# Shaping a nanobody against an InsJ-like helix-turn-helix protein

The target was an insertion element IS150 protein InsJ-like helix-turn-helix domain-containing protein from Alphaproteobacteria.

Target sequence: MPIALRTDFDADSCRAAARRSKDGPQARRLLALAAIYEGSSRGEAARIGGVTIQIVRDWVVKFNAQGPDGLMCVAAVPNWRRRDCI

Starting nanobody, numbered sequentially along the chain: EVQLVESGGGVVQPGRSLRLSCAASGFTISKYLMHWVRQAPGKGLEWIGSIYSGGDTDYNPSLKSLVTISRDDSTNTLYLQMNSLRAEDTAIYYCARSPTGYYYDDYLAAIDSWGKGTLVTVSS

Predicted structure:
Amino acid sequence: MPIALRTDFDADSCRAAARRSKDGPQARRLLALAAIYEGSSRGEAARIGGVTIQIVRDWVVKFNAQGPDGLMCVAAVPNWRRRDCI
Amino acid sequence: EVQLVESGGGVVQPGRSLRLSCAASGFTISKYLMHWVRQAPGKGLEWIGSIYSGGDTDYNPSLKSLVTISRDDSTNTLYLQMNSLRAEDTAIYYCARSPTGYYYDDYLAAIDSWGKGTLVTVSS
């Protein structure tokens, strides 16, 4: 089943959010999703993100649920080794 | 009206090359995900490869060394180049499309428009 990206964002708004981000991983993830909005392959999005196509899929799911905030690599606690930063 | 019309099929000898064309009308092919799919006699559909809106290609790993997908945006035409044809490449070849703005796991499940197909017969 293909996963539709949410229609209240597009490539330009993802790039705008990436430019405003203070979180480097969030910015890179937003740029990867902008590529999918523009019709690039999941492999190209994975290259932009520096990850596997499965991890890009996980980003699509999180972004659909939470928008740009779902892509933040934020330590909610002091320990930066939490997996939610991948 | 969306239409996809394949051409270039016919009878070819083993070892030869063949280029198929797909003329698209009613939409701009560079704004969609485009596919080549084939069906050999008595077999299921086999995805050959796709070309993304941005020009990236993705191929069935078993066919990757034998095929190349390209498109000409000025003529709104999709192409399939096939090399070193074998008898098992005998099939009806379909052009197909899918919308952008999706993450695709399975290309065959997401096709929203099909061409009529063109028959390729590889025979001595």
């Amino acid at each position: 089943m293909p996963i539709a990206l949410r229609t209240d964002f597009d490539a330009d708004s993802c790039r705008a959010a990436a430019r405003r981000s203070k979180d480097g991983p969030q910015a890179r993830r937003l740029l990867a999703l902008a590529a999918i909005y523009e019709g690039s392959s999941r492999g190209e999005a994975a290259r932009i993100g520096g990850v596997t196509i499965q991890i890009v899929r996980d980003w699509v799911v999180k972004f659909n649920a939470q928008g740009p905030d779902g892509l933040m690599c934020v330590a909610a606690v002091p320990n930066w080794r939490r997996r939610d930063c991948i | 009206e969306v239409q996809l019309v394949e051409s270039g099929g016919g009878v070819v000898q083993p070892g030869r090359s063949l280029r198929l064309s797909c003329a698209a009308s009613g939409f701009t092919i560079s704004k969609y995900l485009m596919h080549w799919v084939r069906q050999a006699p008595g077999k299921g559909l086999e995805w050959i490869g796709s070309i993304y809106s941005g020009g990236d290609t993705d191929y069935n790993p078993s066919l990757k060394s034998l095929v190349t997908i390209s498109r000409d945006d000025s003529t709104n035409t999709l192409y399939l180049q096939m090399n070193s044809l074998r008898a098992e490449d005998t099939a009806i070849y379909y052009c197909a499309r899918s919308p952008t703005g999706y993450y695709y796991d399975d290309y065959l499940a997401a096709i929203d428009s099909w061409g009529k197909g063109t028959l390729v017969t590889v025979s001595s």

Every structure and effect described here was predicted by computation, and nothing was measured.

## CDR3 and CDR2

The first step was T100->S + Y103->M in the binder's CDR3. T100 rested on target G39, while Y103 lay against target R42, V56, R57 and V60 and hydrogen-bonded to the backbones of I3 and I53. Predicted affinity decreased sharply, and no reliable binding pose remained. Losing the well-connected ring was the likelier cause, although the two mutations were not separated.

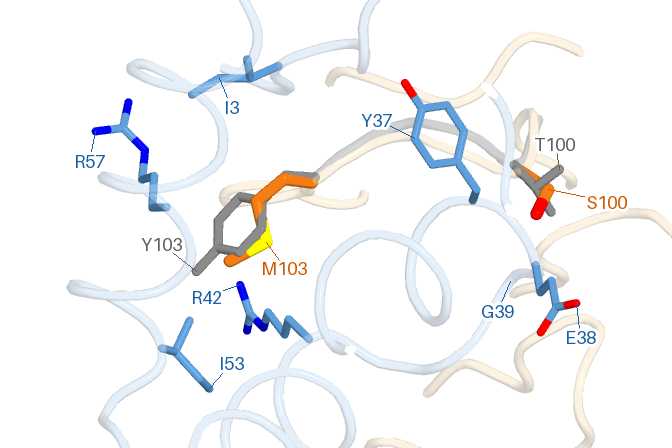
T100->S + Y103->M, with old side chains in gray, new ones in orange and target residues, including G39, R42 and R57, in blue. Here and below, any dashes link polar atoms that lie close in one sampled model; only those that persist from model to model count as bonds in the text.

Next came S53->T in CDR2, where serine touched target G39 and shared a backbone hydrogen bond with it. The variant ranked higher and became the parent, the design on which further mutations were made. Threonine kept those contacts and added hydrogen bonds to the target backbone at E38 and G39, perhaps because its branched side chain steadied the hydroxyl. Binder D56 also gained a salt bridge to target R47, and binder Y103 settled against target I3 and I36.

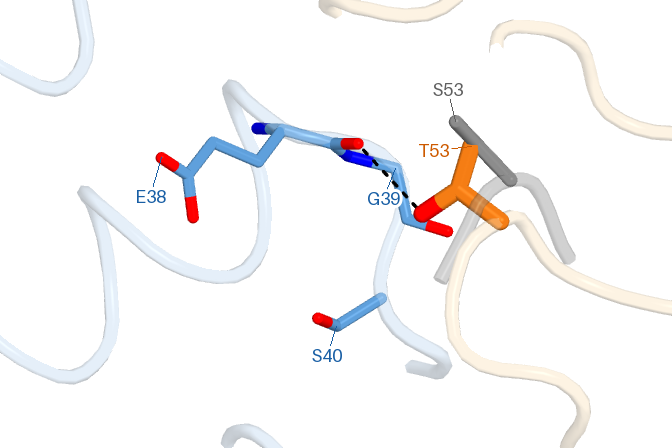
S53->T beside target E38, G39 and S40.

Y103->E put an acid in place of the ring nestled among target I3, I36, R42, V56, R57 and V60. This was a far poorer predicted binder, with no credible pose. Despite the arginines, the pocket is largely nonpolar, and burying a charge there was probably costly.

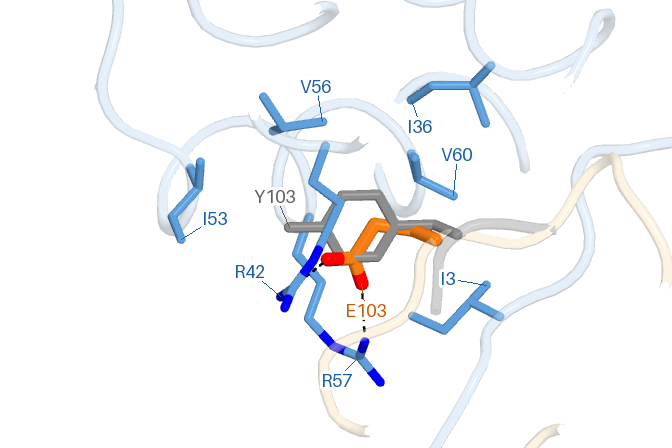
Y103->E among target I3, I36, R42, V56, R57 and V60.

D56->H changed a CDR2 aspartate that hydrogen-bonded to target S41 and paired with R47, but also sat near the like-charged E44. The predicted loss was large, and the complex could not be modelled with confidence. Any relief from repulsion apparently counted for less than the small acid's fit and polar contacts.

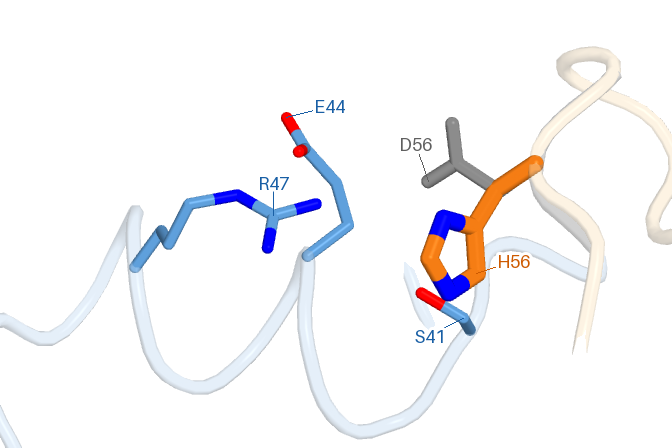
D56->H overlaid on the parent's pose, near target S41, E44 and R47.

## The target's N-terminal segment

Y104->W enlarged a CDR3 residue that leaned on target P2 and hydrogen-bonded through its backbone to target R42. It ranked lower than the parent. Tryptophan kept both contacts and added none, while the bridge from binder D56 to target R47 disappeared, suggesting that the extra bulk shifted the fit.

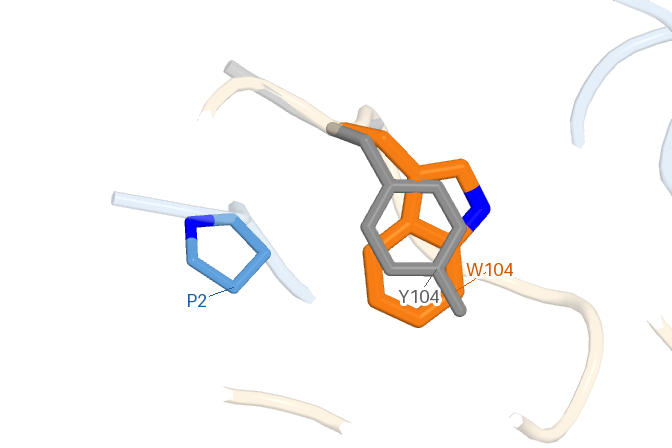
Y104->W next to target P2.

The neighboring tyrosine, which covered target P2, I3 and A4, was changed by Y102->L. Predicted affinity fell steeply, leaving no dependable pose. Leucine is hydrophobic too, so this stretch may need the broad, flat face of a ring.

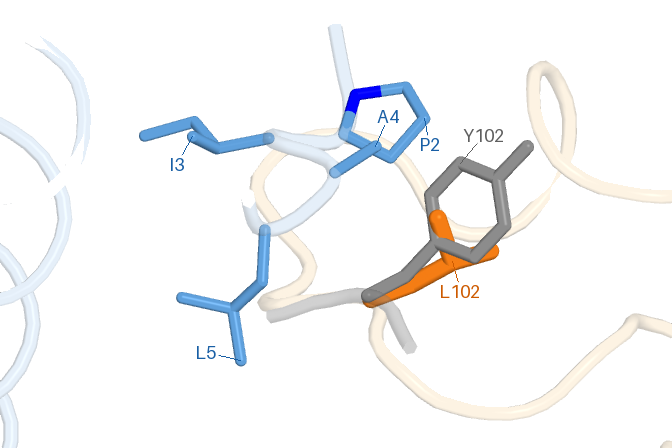
Y102->L along target P2, I3, A4 and L5.

Y102->E offered the same three target residues a charged side chain instead. It was far inferior by the score, and its placement was again uncertain. Glutamate probably supplied too little nonpolar surface to cover them.

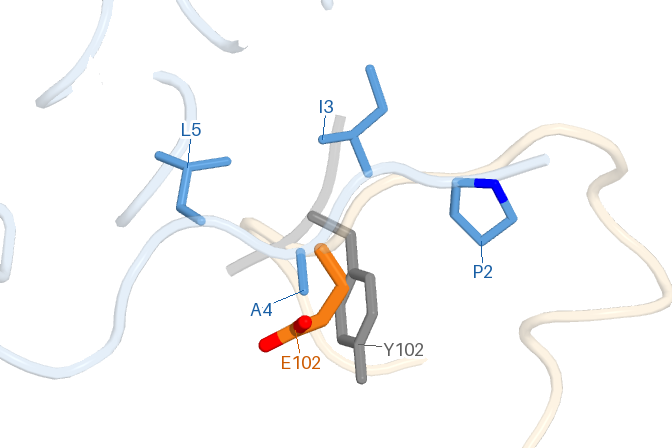
Y102->E overlaid on the parent's pose, beside target P2 through L5.

## The G39 loop and the nearby arginines

In CDR2, Y52->W expanded a ring that lay on target S40 and S41. The result was a predicted loss. Tryptophan still touched both, but target G39 lost its contact with binder L33 and its backbone-to-backbone bond with binder T53. The larger ring may have pushed its neighbors off the loop.

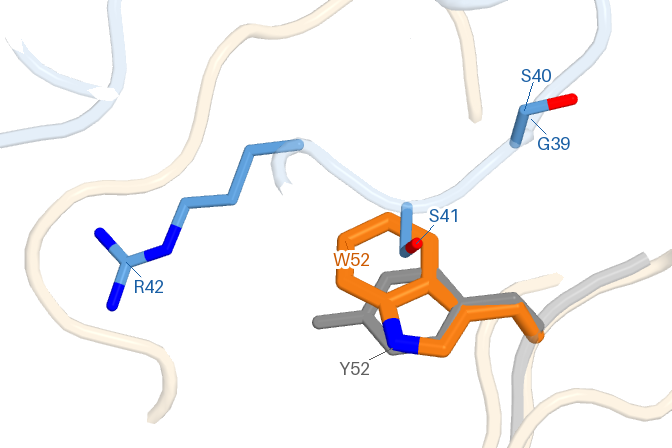
Y52->W against target G39, S40, S41 and R42.

D105->T + A110->G altered two CDR3 residues: D105 formed salt bridges with target R42 and R57, and A110 grazed target P2. Predicted affinity increased, and the pair was carried forward. T105 only brushed target M1 and R42, G110 remained peripheral, and binder D56 lost its bridge to target R47. These contacts did not explain the gain, but the salt bridges appeared dispensable.

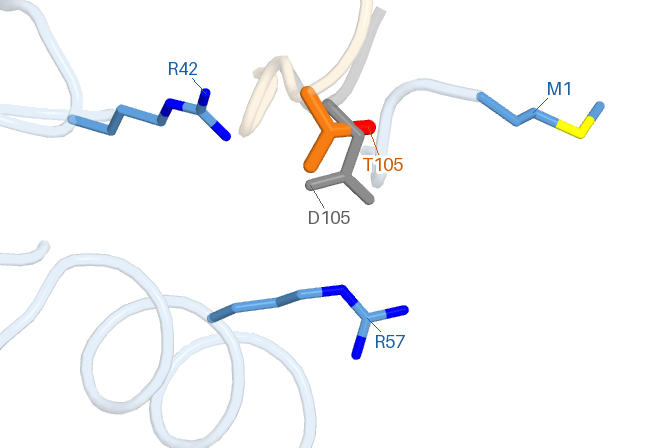
D105->T near target M1, R42 and R57.

T100->P + T105->E followed, replacing one threonine that rested on target E38 and G39 and another that skimmed M1 and R42. This variant was superior by the score and became the parent. P100 lightly touched target I36 through G39, and E105 formed a salt bridge with target R57. Target I36 gained a backbone hydrogen bond with binder G101 while losing contact with binder Y103. Proline may have stiffened CDR3 in a useful shape, though either mutation could have driven the gain.

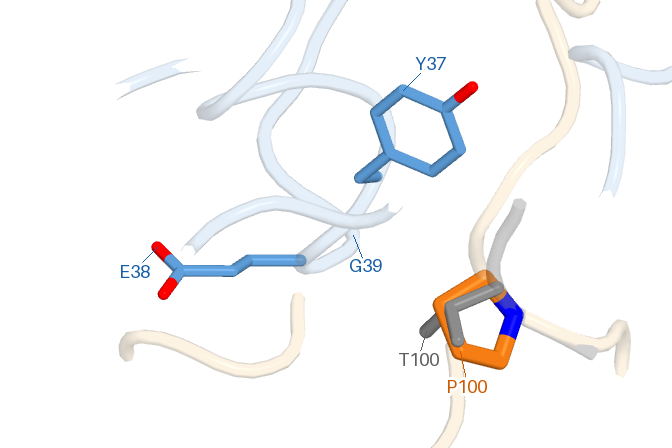
T100->P beside target Y37, E38 and G39.

## CDR1 and the flanks of CDR3

L33->N + G110->M changed a CDR1 leucine lying on target G39 and the glycine at the fringe of target P2. The pair ranked far lower and gave no trustworthy pose. A lost nonpolar contact, crowding by methionine or both could have been responsible.

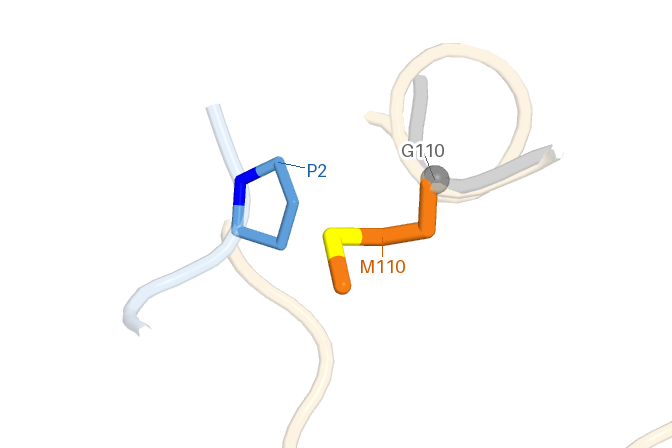
G110->M overlaid on the parent's pose, near target P2.

L33->F kept that contact with target G39 nonpolar but made the side chain larger. It yielded a poorer predicted binder. Phenylalanine still met G39, and some contacts formed elsewhere, but binder T53 no longer packed against G39 and binder G101 lost its bond to target I36. Leucine's size seemed to suit the loop better.

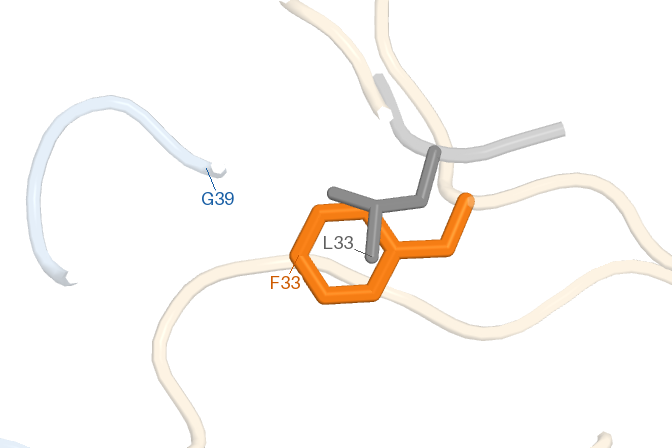
L33->F at target G39.

Y102->A + A109->D removed the ring covering target P2, I3 and A4 and replaced an alanine that scarcely reached P2. Predicted affinity decreased greatly. A102 made only glancing contacts, although D109 touched target M1 and hydrogen-bonded to its backbone. Given the earlier single mutations at 102, the missing ring was the likely cause.

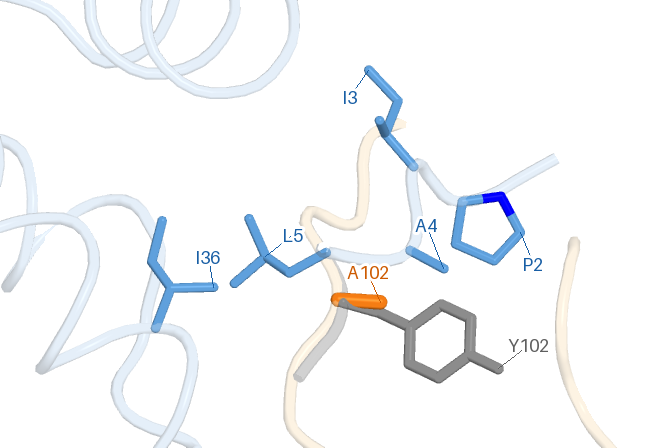
Y102->A with target P2 through L5 and I36.

## CDR2 against target E38 to S41

T53->R put a long, charged side chain where threonine touched target G39 and bonded to the backbones of E38 and G39. The variant was far inferior by the score. Arginine lay against both residues but kept only the hydrogen bond to E38, and the bond from binder G101 to target I36 vanished. A compact hydroxyl-bearing residue probably fitted this close approach better.

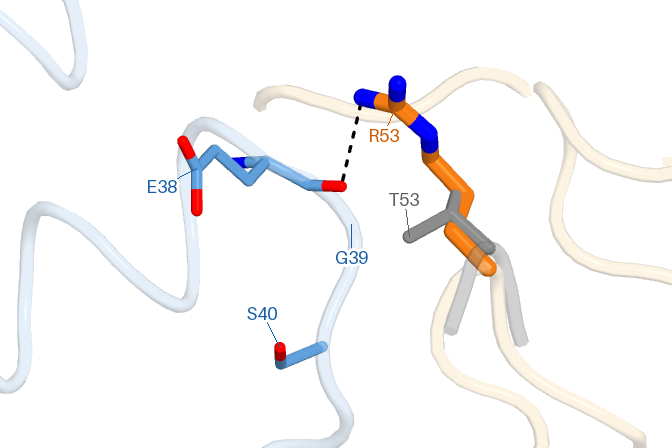
T53->R beside target E38, G39 and S40.

Y52->G removed the side chain resting on target S40 and S41 altogether. It brought a predicted gain and was kept in the parent. Glycine hardly touched the target, and binder T53 lost a hydrogen bond to G39. However, binder L33 now reached target S41, while binder D56 met target S40 and bonded to the backbone of S41. Together with the tryptophan result, this suggested that bulk at 52 kept neighboring residues from closing in.

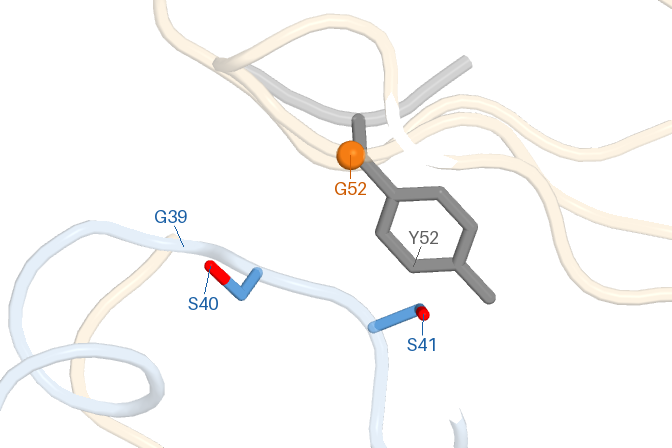
Y52->G near target G39, S40 and S41.

## The pocket beside target R42 and R57

L33->N + Y103->I replaced the leucine on target G39 and S41 and the tyrosine among target I3, R42, V56, R57 and V60. A large predicted loss followed, with no convincing pose. Branched isoleucine probably could not fill the pocket as a ring did, but asparagine may have contributed too.

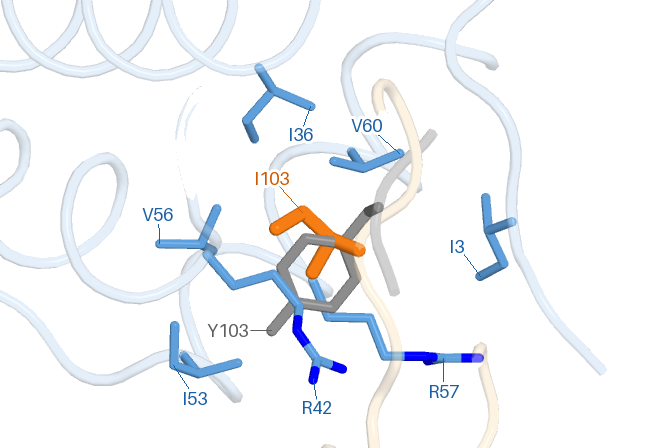
Y103->I among target I3, R42, V56, R57 and V60.

Y103->F + Y107->L removed two hydroxyls from CDR3. Y103 had bonded to the backbone of target I53, while Y107 lay on target R42 and bonded to its backbone. The variant ranked lower. F103 still filled the pocket and L107 still touched R42, but both hydrogen bonds were gone, and either might account for the decline.

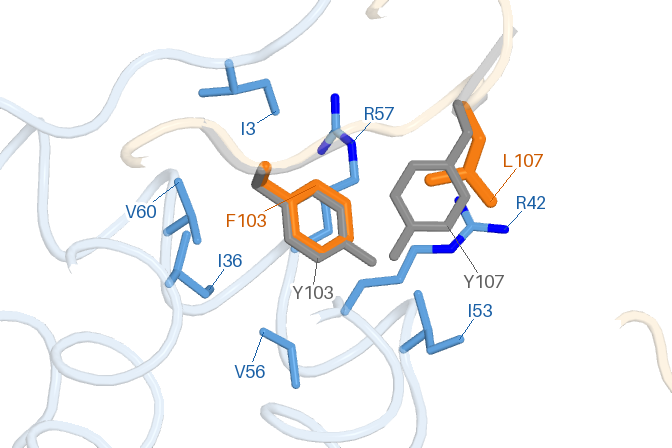
Y103->F + Y107->L with target I3, R42, I53 and R57.

E105->Q neutralized the glutamate that lay against target R57 in a salt bridge and bonded through its backbone to target R42. Predicted affinity was essentially unchanged, and the parent was retained. Glutamine kept the backbone bond but lost the R57 contacts, again suggesting that charge here mattered little.

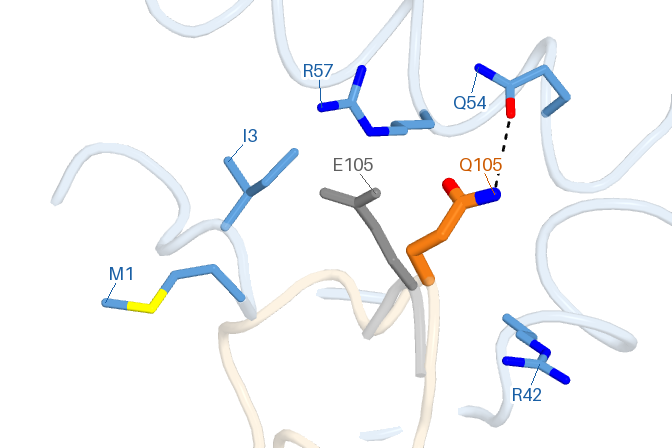
E105->Q near target I3, R42, Q54 and R57.

Y103->W + Y107->K enlarged the ring in the pocket and swapped the tyrosine on target R42 for a positive charge. This was a much poorer predicted binder. W103 packed widely but lacked the hydrogen bond to target I53, K107 had little contact with R42, and binder D58 lost its bond to target G43. Crowding in the pocket and repulsion between lysine and arginine were both plausible causes.

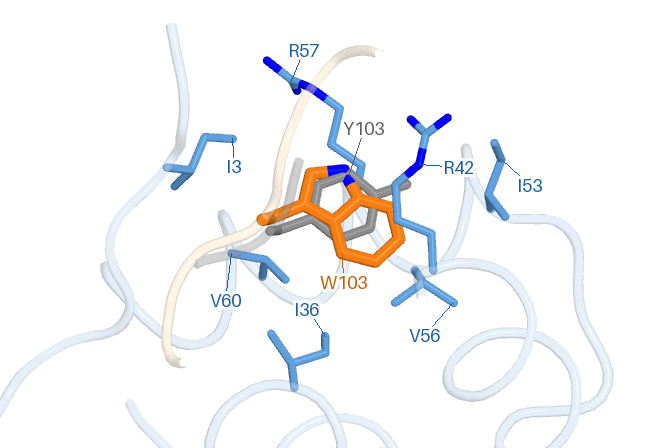
Y103->W among target I3, I36, R42, I53, V56, R57 and V60.

## What this target wants from a binder

The best design came from the Y52->G step and ranked far above the start, with a confidently predicted interface. Its net changes were Y52->G + S53->T + T100->P + D105->E + A110->G.

Final sequence: EVQLVESGGGVVQPGRSLRLSCAASGFTISKYLMHWVRQAPGKGLEWIGSIGTGGDTDYNPSLKSLVTISRDDSTNTLYLQMNSLRAEDTAIYYCARSPPGYYYEDYLAGIDSWGKGTLVTVSS

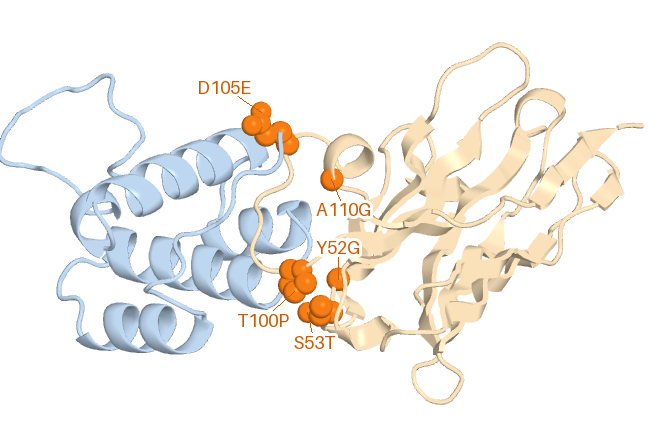
The final complex, with the target in pale blue, the binder in pale orange and side chains that differ from the start as orange spheres.

The predictions favored a run of tyrosines in CDR3: Y102 covering target P2 to A4, Y103 filling the pocket and bonding to target I53, and Y104 resting on target P2. Backbone hydrogen bonds from binder G101 and Y103 secured this stretch. Binder Y107 on target R42 also looked useful, as did P100 and G110, though these were changed only in pairs. At binder position 105, glutamate and glutamine served about equally.

Around the target's G39 loop, the predictions favored compact binder residues: leucine at 33, glycine at 52, threonine at 53 and aspartate at 56. They argued against stripping the rings from 102 or 103, placing an acid at either, or adding bulk at 33, 52, 56 or 104, and against a long, charged residue at 53. Overall, a close fit and hydrogen bonds to the target's backbone appeared to matter more than salt bridges.